Q: What chemical problem does this site on the target, a Roseobacteraceae YecA family protein, pose for a nanobody?

A: Its helices and loops mix acidic side chains with hydrophobic ones, so a binder must cover greasy surface without stranding charges. All structures and binding effects here are computed, not measured.

Q: The target sequence is: MDQSDQELDRLNALLHALPAENMPMALSELDGYIVGVLACPEMIPPSEWLPQVWGETGEAEFPDQQSAEETVGAVMAHYNSVVEAITGSLWVEPIY

The starting nanobody is: EVQLVESGGGLVQAGGSLRLSCVASGITFDLDYMAWYRQPPGNERDWVATILYGLKVYADSVKGRFTVSRDNAKNTLYLQMNSLEPEDTATYYCWDYDADIWGQGTLVTVSS

Modelled complex:
């Protein structure tokens, strides 16, 4: 099974598990959001963009530390894959 | 150099409230992955609460009574403690994941 398909399925599940009253981003919204963050001429660090994924307040209570770390990690991994896709469209043979 | 300084501890009666502060100072400091711990007298240091990019996690013993928050403009992590109990008596420490540093602690004493 393709690792990236498993990662997207898991990310989608993690986003759906966020408290609904916070109105967190769906996967399709996250994609557009990340593209917008990357298009900004200034570097936007995860400390500024990542909390908005959880909802308008940028905050959410989680039941345990492992699930919070997994959720942040999944979003960050997806961010990196979008970066790779954009960079790959400009590069035939990546140097990284 | 990055330093963490806790404050706000003191003596309070059971049922009371306190707000602890942890001020970060030094070179540019990221407050995205931080935690509160506490060490009761004569006991091991116990985890209390974590903030991780806006996600908040609490130990079962403090859920509903304690709230972790931060103010990035002041480089400050807070712990709002309500409905305090004598078993909450401890020295409270803040911890930063990225720098792997601790503050020096602030003593909270809850009398019955």
């Amino acid at each position: 099974m393709d690792q990236s398909d498993q990662e997207l399925d898991r990310l989608n599940a993690l986003l759906h598990a966020l408290p609904a009253e916070n109105m967190p981003m769906a996967l399709s919204e996250l994609d557009g959001y990340i593209v917008g963050v990357l298009a900004c001429p200034e570097m936007i660090p995860p400390s500024e963009w990542l909390p908005q994924v959880w909802g308008e307040t940028g905050e959410a209570e989680f039941p345990d530390q492992q699930s919070a770390e997994e959720t942040v990690g999944a979003v960050m991994a997806h961010y990196n894959s979008v970066v790779e896709a954009i960079t790959g469209s400009l590069w035939v043979e990546p140097i990284y | 150099e990055v330093q963490l300084v806790e404050s706000g501890g003191g003596l309070v009666q059971a049922g009371g409230s306190l707000r602890l502060s942890c001020v970060a100072s030094g070179i540019t400091f990221d407050l995205d992955y931080m935690a509160w711990y506490r060490q009761p007298p004569g006991n091991e240091r116990d985890w209390v609460a974590t903030i991780l990019y806006g996600l908040k996690v609490y130990a079962d013993s403090v859920k509903g009574r304690f709230t972790v928050s931060r103010d990035n403009a002041k480089n400050t992590l807070y712990l709002q403690m309500n409905s305090l109990e004598p078993e909450d008596t401890a020295t409270y420490y803040c911890w930063d994941y990225d720098a792997d540093i601790w503050g020096q602690g602030t003593l909270v004493t809850v009398s019955s």

Numbering is sequential along each chain, and mutations are always in the binder. In CDR1, Asp32 rests against target Ser47. Is p.Asp32Ser predicted to hold the target more tightly?

A: Seemingly yes, and it becomes the working design. Ser32 keeps that contact, so the benefit may come from shedding negative charge near an acidic target.

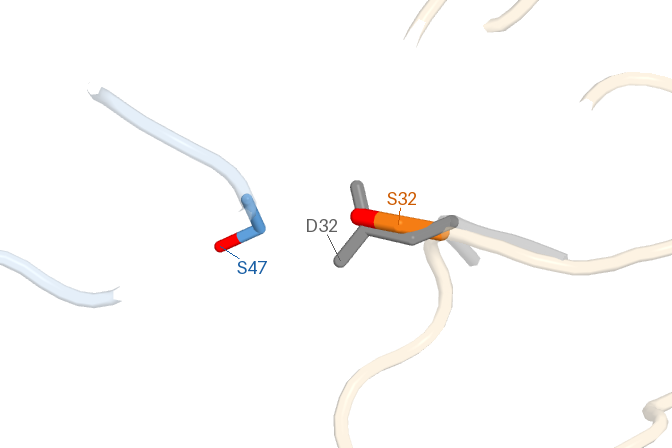
p.Asp32Ser beside target Ser47, with the old side chain gray, the new one orange and target residues blue. Each close-up shows one of several predicted models, with close polar atoms joined by dashes; the text goes by what most predictions agree on, which may be fewer bonds.

Q: Tyr53, in CDR2, lies against target Pro46, Ser47, Leu50 and Val72. Would p.Tyr53Leu be expected to raise or lower binding?

A: Lower it sharply, most likely. Leu53 keeps a backbone hydrogen bond to target Trp54 but packs only against Ser47, and binder Leu52 loses target Ala68. Leucine probably cannot span the patch as a ring does.

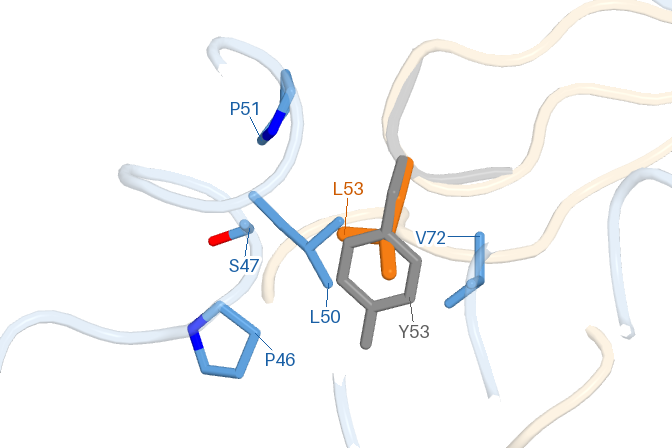
p.Tyr53Leu with target Pro46, Ser47, Leu50 and Val72.

Q: Asp30 grazes target Ser47, and Tyr58 leans on target Glu61. Is p.Asp30Ser + p.Tyr58Phe bad news for predicted binding?

A: Neither good nor bad, and the pair is dropped. Both contacts persist, suggesting that the tyrosine hydroxyl is dispensable.

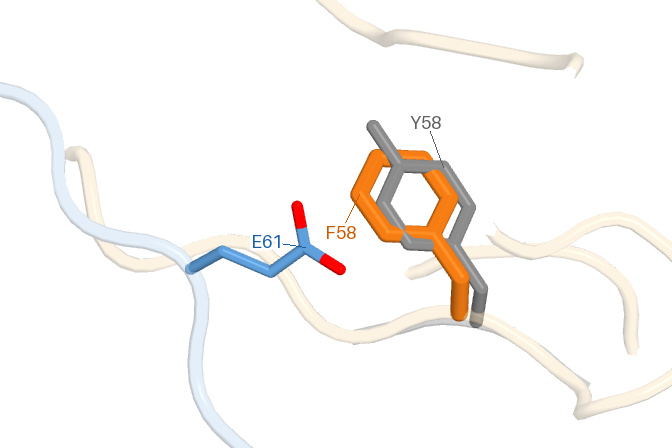
p.Tyr58Phe beside target Glu61.

Q: Does p.Tyr58His, replacing that same ring against target Glu61, tighten the modelled grip?

A: Seemingly not; it stays similar, so Tyr58 remains. His58 hydrogen-bonds to the glutamate, perhaps trading packing for a polar contact of similar worth.

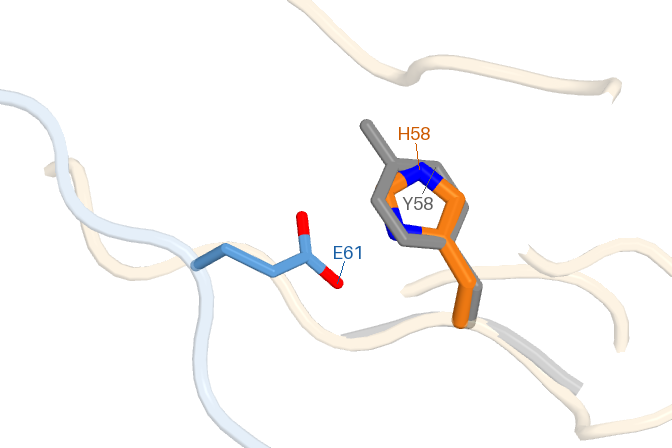
p.Tyr58His beside target Glu61.

Q: Gly54 forms a backbone-to-backbone hydrogen bond with target Ala60. Which way should p.Gly54Leu move predicted binding?

A: Far down, and no reliable bound arrangement emerges. The loop may need glycine's small size or its unusual backbone freedom.

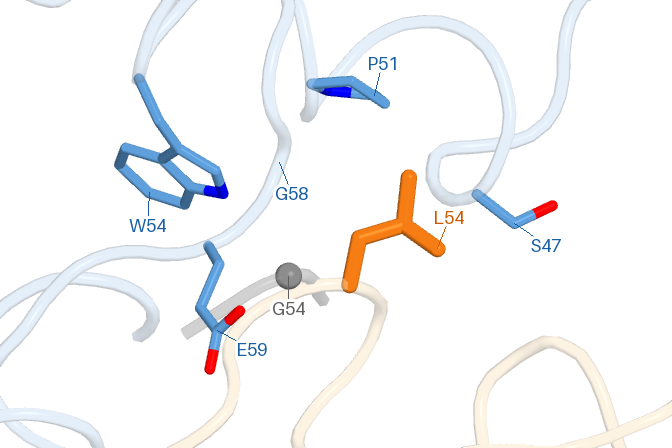
p.Gly54Leu with target Pro51, Trp54, Gly58 and Glu59.

Q: Val57 touches target Asp64 and Gln65, while Asp30 brushes target Ser47. Is p.Asp30Ser + p.Val57Leu bad news in the predictions?

A: Yes, very. Ser30 still brushes Ser47 and Leu57 adds target Phe62 and Ala68, but binder Thr50 loses its hydrogen bond and packing with Gln65. Since p.Asp30Ser appeared harmless in the earlier pair, crowding by leucine is the likelier cause, though it is not isolated.

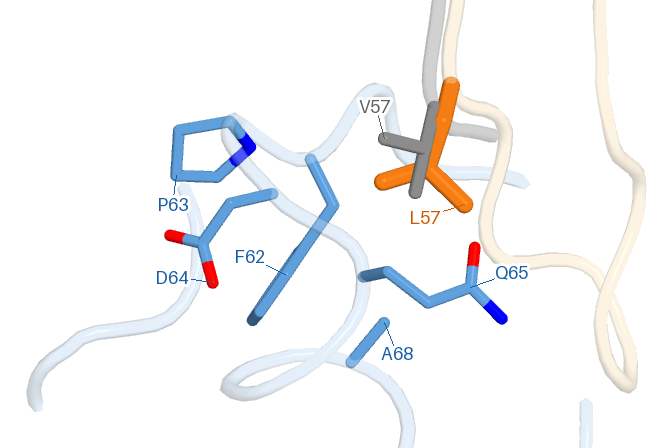
p.Val57Leu with target Phe62, Asp64, Gln65 and Ala68.

Q: Ser32 sits against target Ser47. Is p.Ser32Ala expected to hold more tightly?

A: Apparently not; the grip is similar and Ser32 stays. Ala32 keeps the contact, and binder Asp30 gains a hydrogen bond to Ser47. Being small and uncharged seems to suffice at position 32.

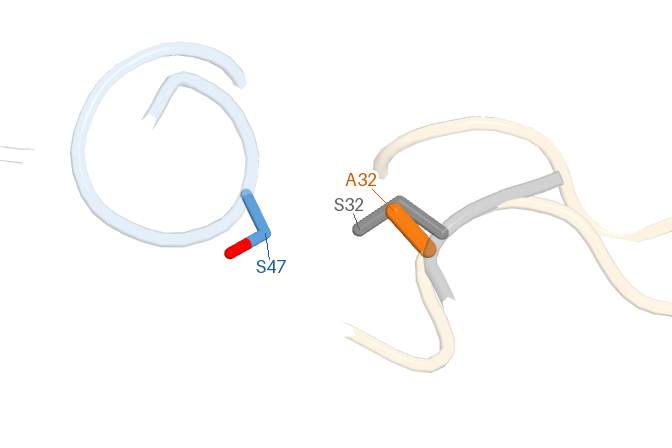
p.Ser32Ala beside target Ser47.

Q: Leu55 nestles among target Trp54, Phe62, Ala68 and Val72. Would p.Leu55Phe raise or lower computed binding?

A: Lower it greatly, leaving no trustworthy model of the complex. The pocket is hydrophobic, but a rigid ring is probably too large for it.

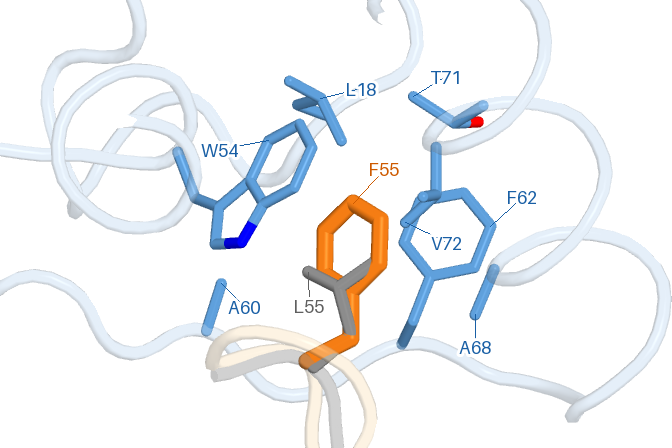
p.Leu55Phe with target Trp54, Phe62, Ala68 and Val72.

Q: Is p.Ser32Arg, again at the contact with target Ser47, bad news for predicted binding?

A: Yes. Arg32 hardly reaches Ser47, and although binder Asp30 now packs and hydrogen-bonds there, binder Leu55 loses target Val72. Arginine's bulk may outweigh any benefit of its charge.

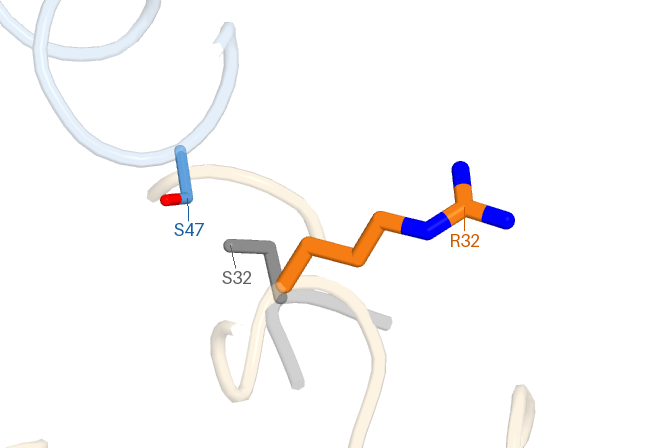
p.Ser32Arg beside target Ser47.

Q: Tyr53 covers target Pro46, Ser47, Leu50 and Val72. Does p.Tyr53Phe strengthen the modelled hold?

A: Seemingly not; it stays similar, and tyrosine is retained. Phe53 preserves all those contacts and the backbone bond, pointing to the ring as the useful part.

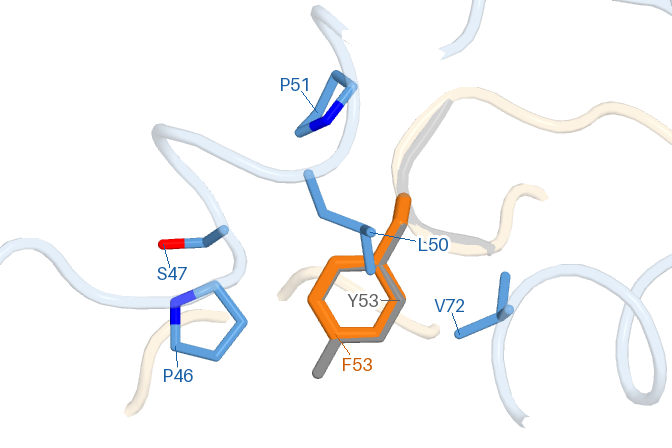
p.Tyr53Phe with target Pro46, Ser47, Leu50 and Val72.

Q: Asp100, in CDR3, has no consistent contact with the target. Would p.Asp100Lys be expected to raise or lower binding?

A: Raise it, most likely, and it joins p.Asp32Ser in the working design. Lys100 makes no stable contact either, but binder Asp30 packs and hydrogen-bonds with target Ser47, and binder Tyr97 hydrogen-bonds to target Gln65. Longer-range attraction to the acidic target is a plausible reason.

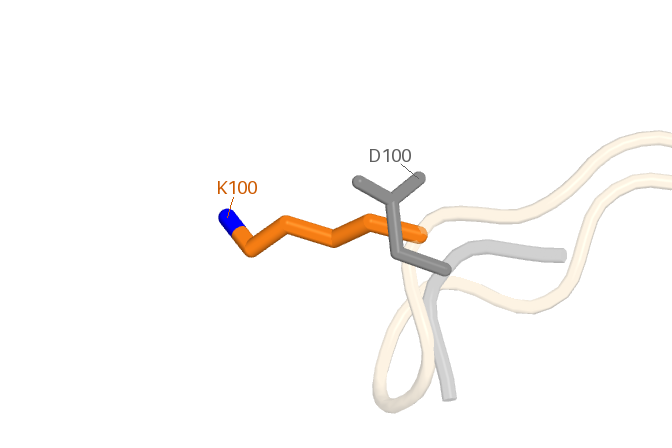
p.Asp100Lys, with no target residue close enough to draw.

Q: Is p.Leu55Ala, shortening the side chain among target Trp54, Phe62, Ala68 and Val72, bad news in the predictions?

A: Neither good nor bad, so Leu55 stays. Ala55 touches only Trp54 and Phe62, while binder Tyr33 and Leu52 lose packing on target Glu69 and Ala68, respectively. Filling this pocket appears optional.

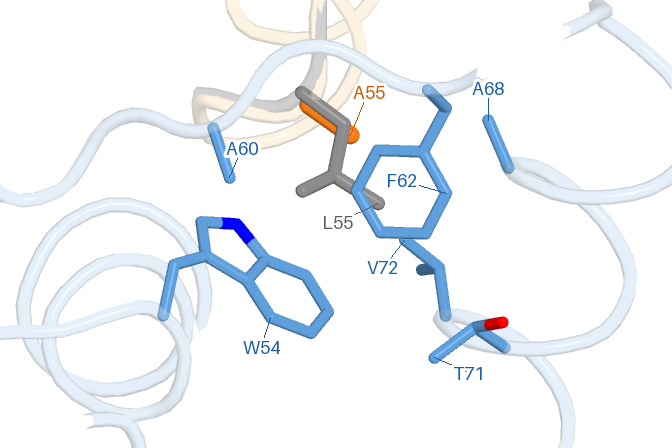
p.Leu55Ala with target Trp54, Phe62, Ala68 and Val72.

Q: Is p.Leu55Glu, in that same pocket, predicted to grip more tightly?

A: No; the modelled grip loosens drastically, with no dependable placement on the target. Burying a carboxylate among hydrophobic residues, near target glutamates, is probably costly.

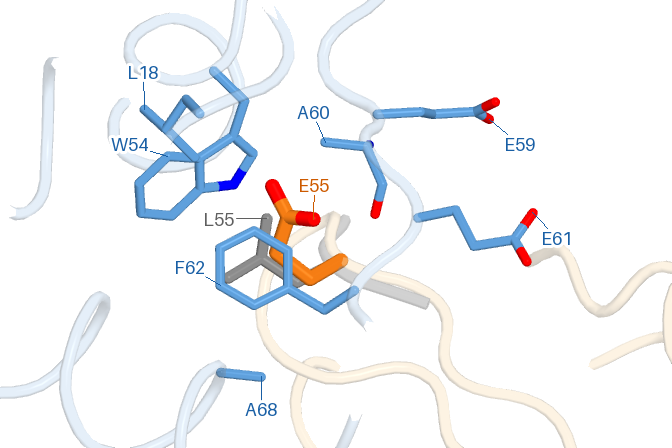
p.Leu55Glu laid onto the earlier design's pose, with target Trp54, Glu59, Glu61 and Phe62.

Q: Would p.Gly54Arg, at the backbone bond to target Ala60, raise or lower predicted binding?

A: Lower it steeply. Yet Arg54 keeps that bond, packs against target Pro51, Gly58 and Glu59, hydrogen-bonds to the Gly58 backbone and forms a salt bridge with Glu59. Only binder Asp30's packing on target Ser47 is lost, so contacts hardly explain the drop. As with leucine, replacing glycine may strain the loop.

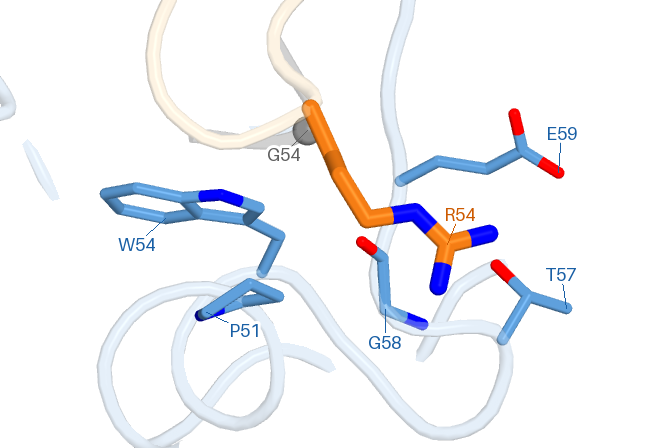
p.Gly54Arg with target Pro51, Gly58 and Glu59.

Q: Tyr53 covers the patch around target Leu50, and Tyr58 meets target Glu61. Is p.Tyr53Gly + p.Tyr58Asn bad news for computed binding?

A: Yes, severely. Gly53 keeps only its backbone bond and Asn58 just skims Glu61, although binder Tyr97 gains packing on target Gln65. Losing the ring at 53 could account for this, but the mutations are not separated.

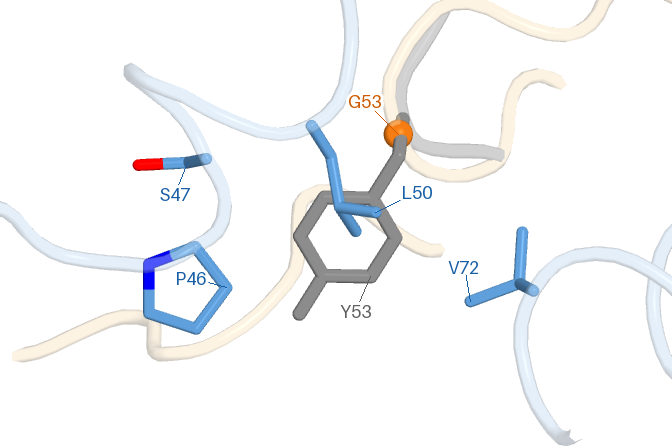
p.Tyr53Gly with target Pro46, Ser47, Leu50 and Val72.

Q: Thr50 packs and hydrogen-bonds with target Gln65, and Leu55 occupies the pocket by target Trp54. Is p.Thr50Phe + p.Leu55Ala predicted to hold more tightly?

A: Seemingly yes, and both enter the working design. Phe50 packs against Gln65 without the hydrogen bond, and Ala55 touches target Trp54 and Phe62. Binder Tyr33 loses its bond to Gln65 and its packing on target Glu69, while binder Leu52 loses target Ala68. Since p.Leu55Ala alone changes little, the broad Phe50 ring probably helps, though it may depend on the smaller neighbor.

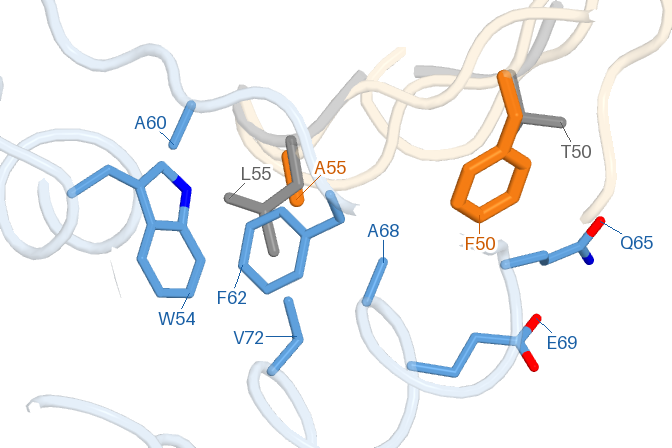
p.Thr50Phe + p.Leu55Ala with target Trp54, Phe62, Gln65 and Ala68.

Q: Would p.Tyr53Thr, replacing the ring over target Pro46, Ser47, Leu50 and Val72, be expected to raise or lower binding?

A: Lower it greatly, most likely. Thr53 keeps the backbone bond but packs against Leu50 alone, presumably leaving much of the patch bare.

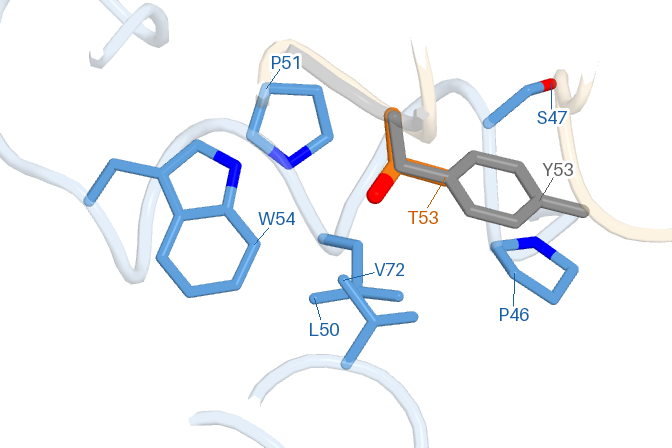
p.Tyr53Thr with target Pro46, Ser47, Leu50 and Val72.

Q: Ala55 touches target Trp54 and Phe62. Is p.Ala55Ile bad news for predicted binding?

A: Yes, so alanine stays. Ile55 adds target Ala68, and contacts alone do not explain the decline. Its branch near the backbone may fit poorly, particularly with binder Phe50 present.

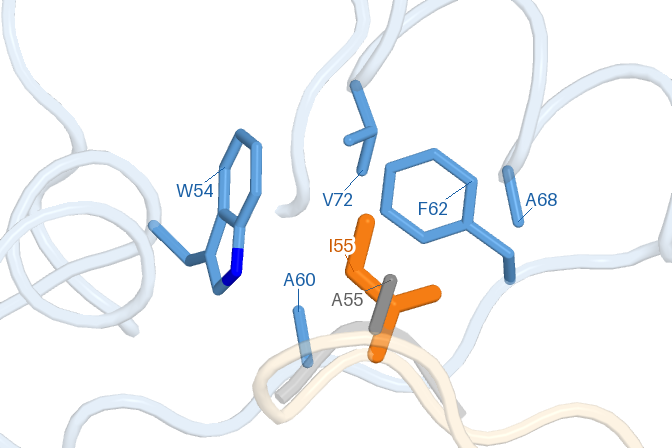
p.Ala55Ile with target Trp54, Phe62 and Ala68.

Q: Which design comes out best?

A: The one carrying p.Asp32Ser + p.Thr50Phe + p.Leu55Ala + p.Asp100Lys, with a confidently modelled interface and far better predicted binding than the start: EVQLVESGGGLVQAGGSLRLSCVASGITFDLSYMAWYRQPPGNERDWVAFILYGAKVYADSVKGRFTVSRDNAKNTLYLQMNSLEPEDTATYYCWDYDAKIWGQGTLVTVSS

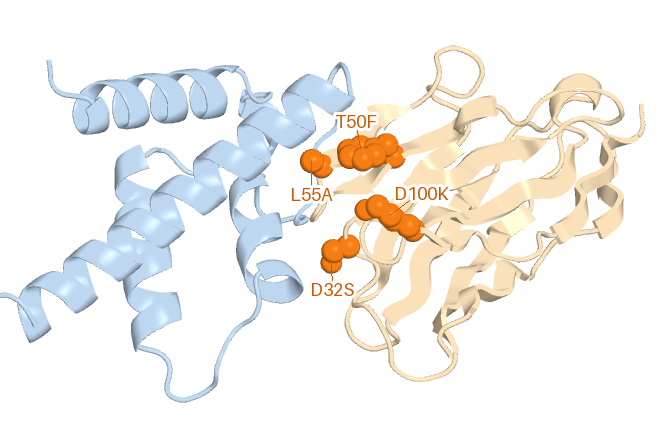
The final complex, with the target pale blue, the binder pale orange and side chains that differ from the start as orange spheres.

Q: What does this target want from a binder?

A: The predictions favor an interface carried by CDR2. Binder position 53 wants an aromatic ring, tyrosine or phenylalanine, over target Pro46, Ser47, Leu50 and Val72. Binder Gly54 and Lys56 pair with the target backbone at Ala60 and Phe62, and Lys56 forms a salt bridge with target Glu59. Binder Tyr33 and Leu52, never varied, engage target Glu69.

Phenylalanine is favored at binder position 50, against target Gln65, when paired with alanine at 55. Valine suits 57, while 58 tolerates tyrosine, phenylalanine or histidine. Position 32 prefers a small, neutral residue, and lysine beats aspartate at 100.

The predictions argue against losing the ring at 53, replacing Gly54, putting phenylalanine, glutamate or isoleucine at 55 or arginine at 32, and probably enlarging Val57. Extra contacts alone do not promise better predicted binding.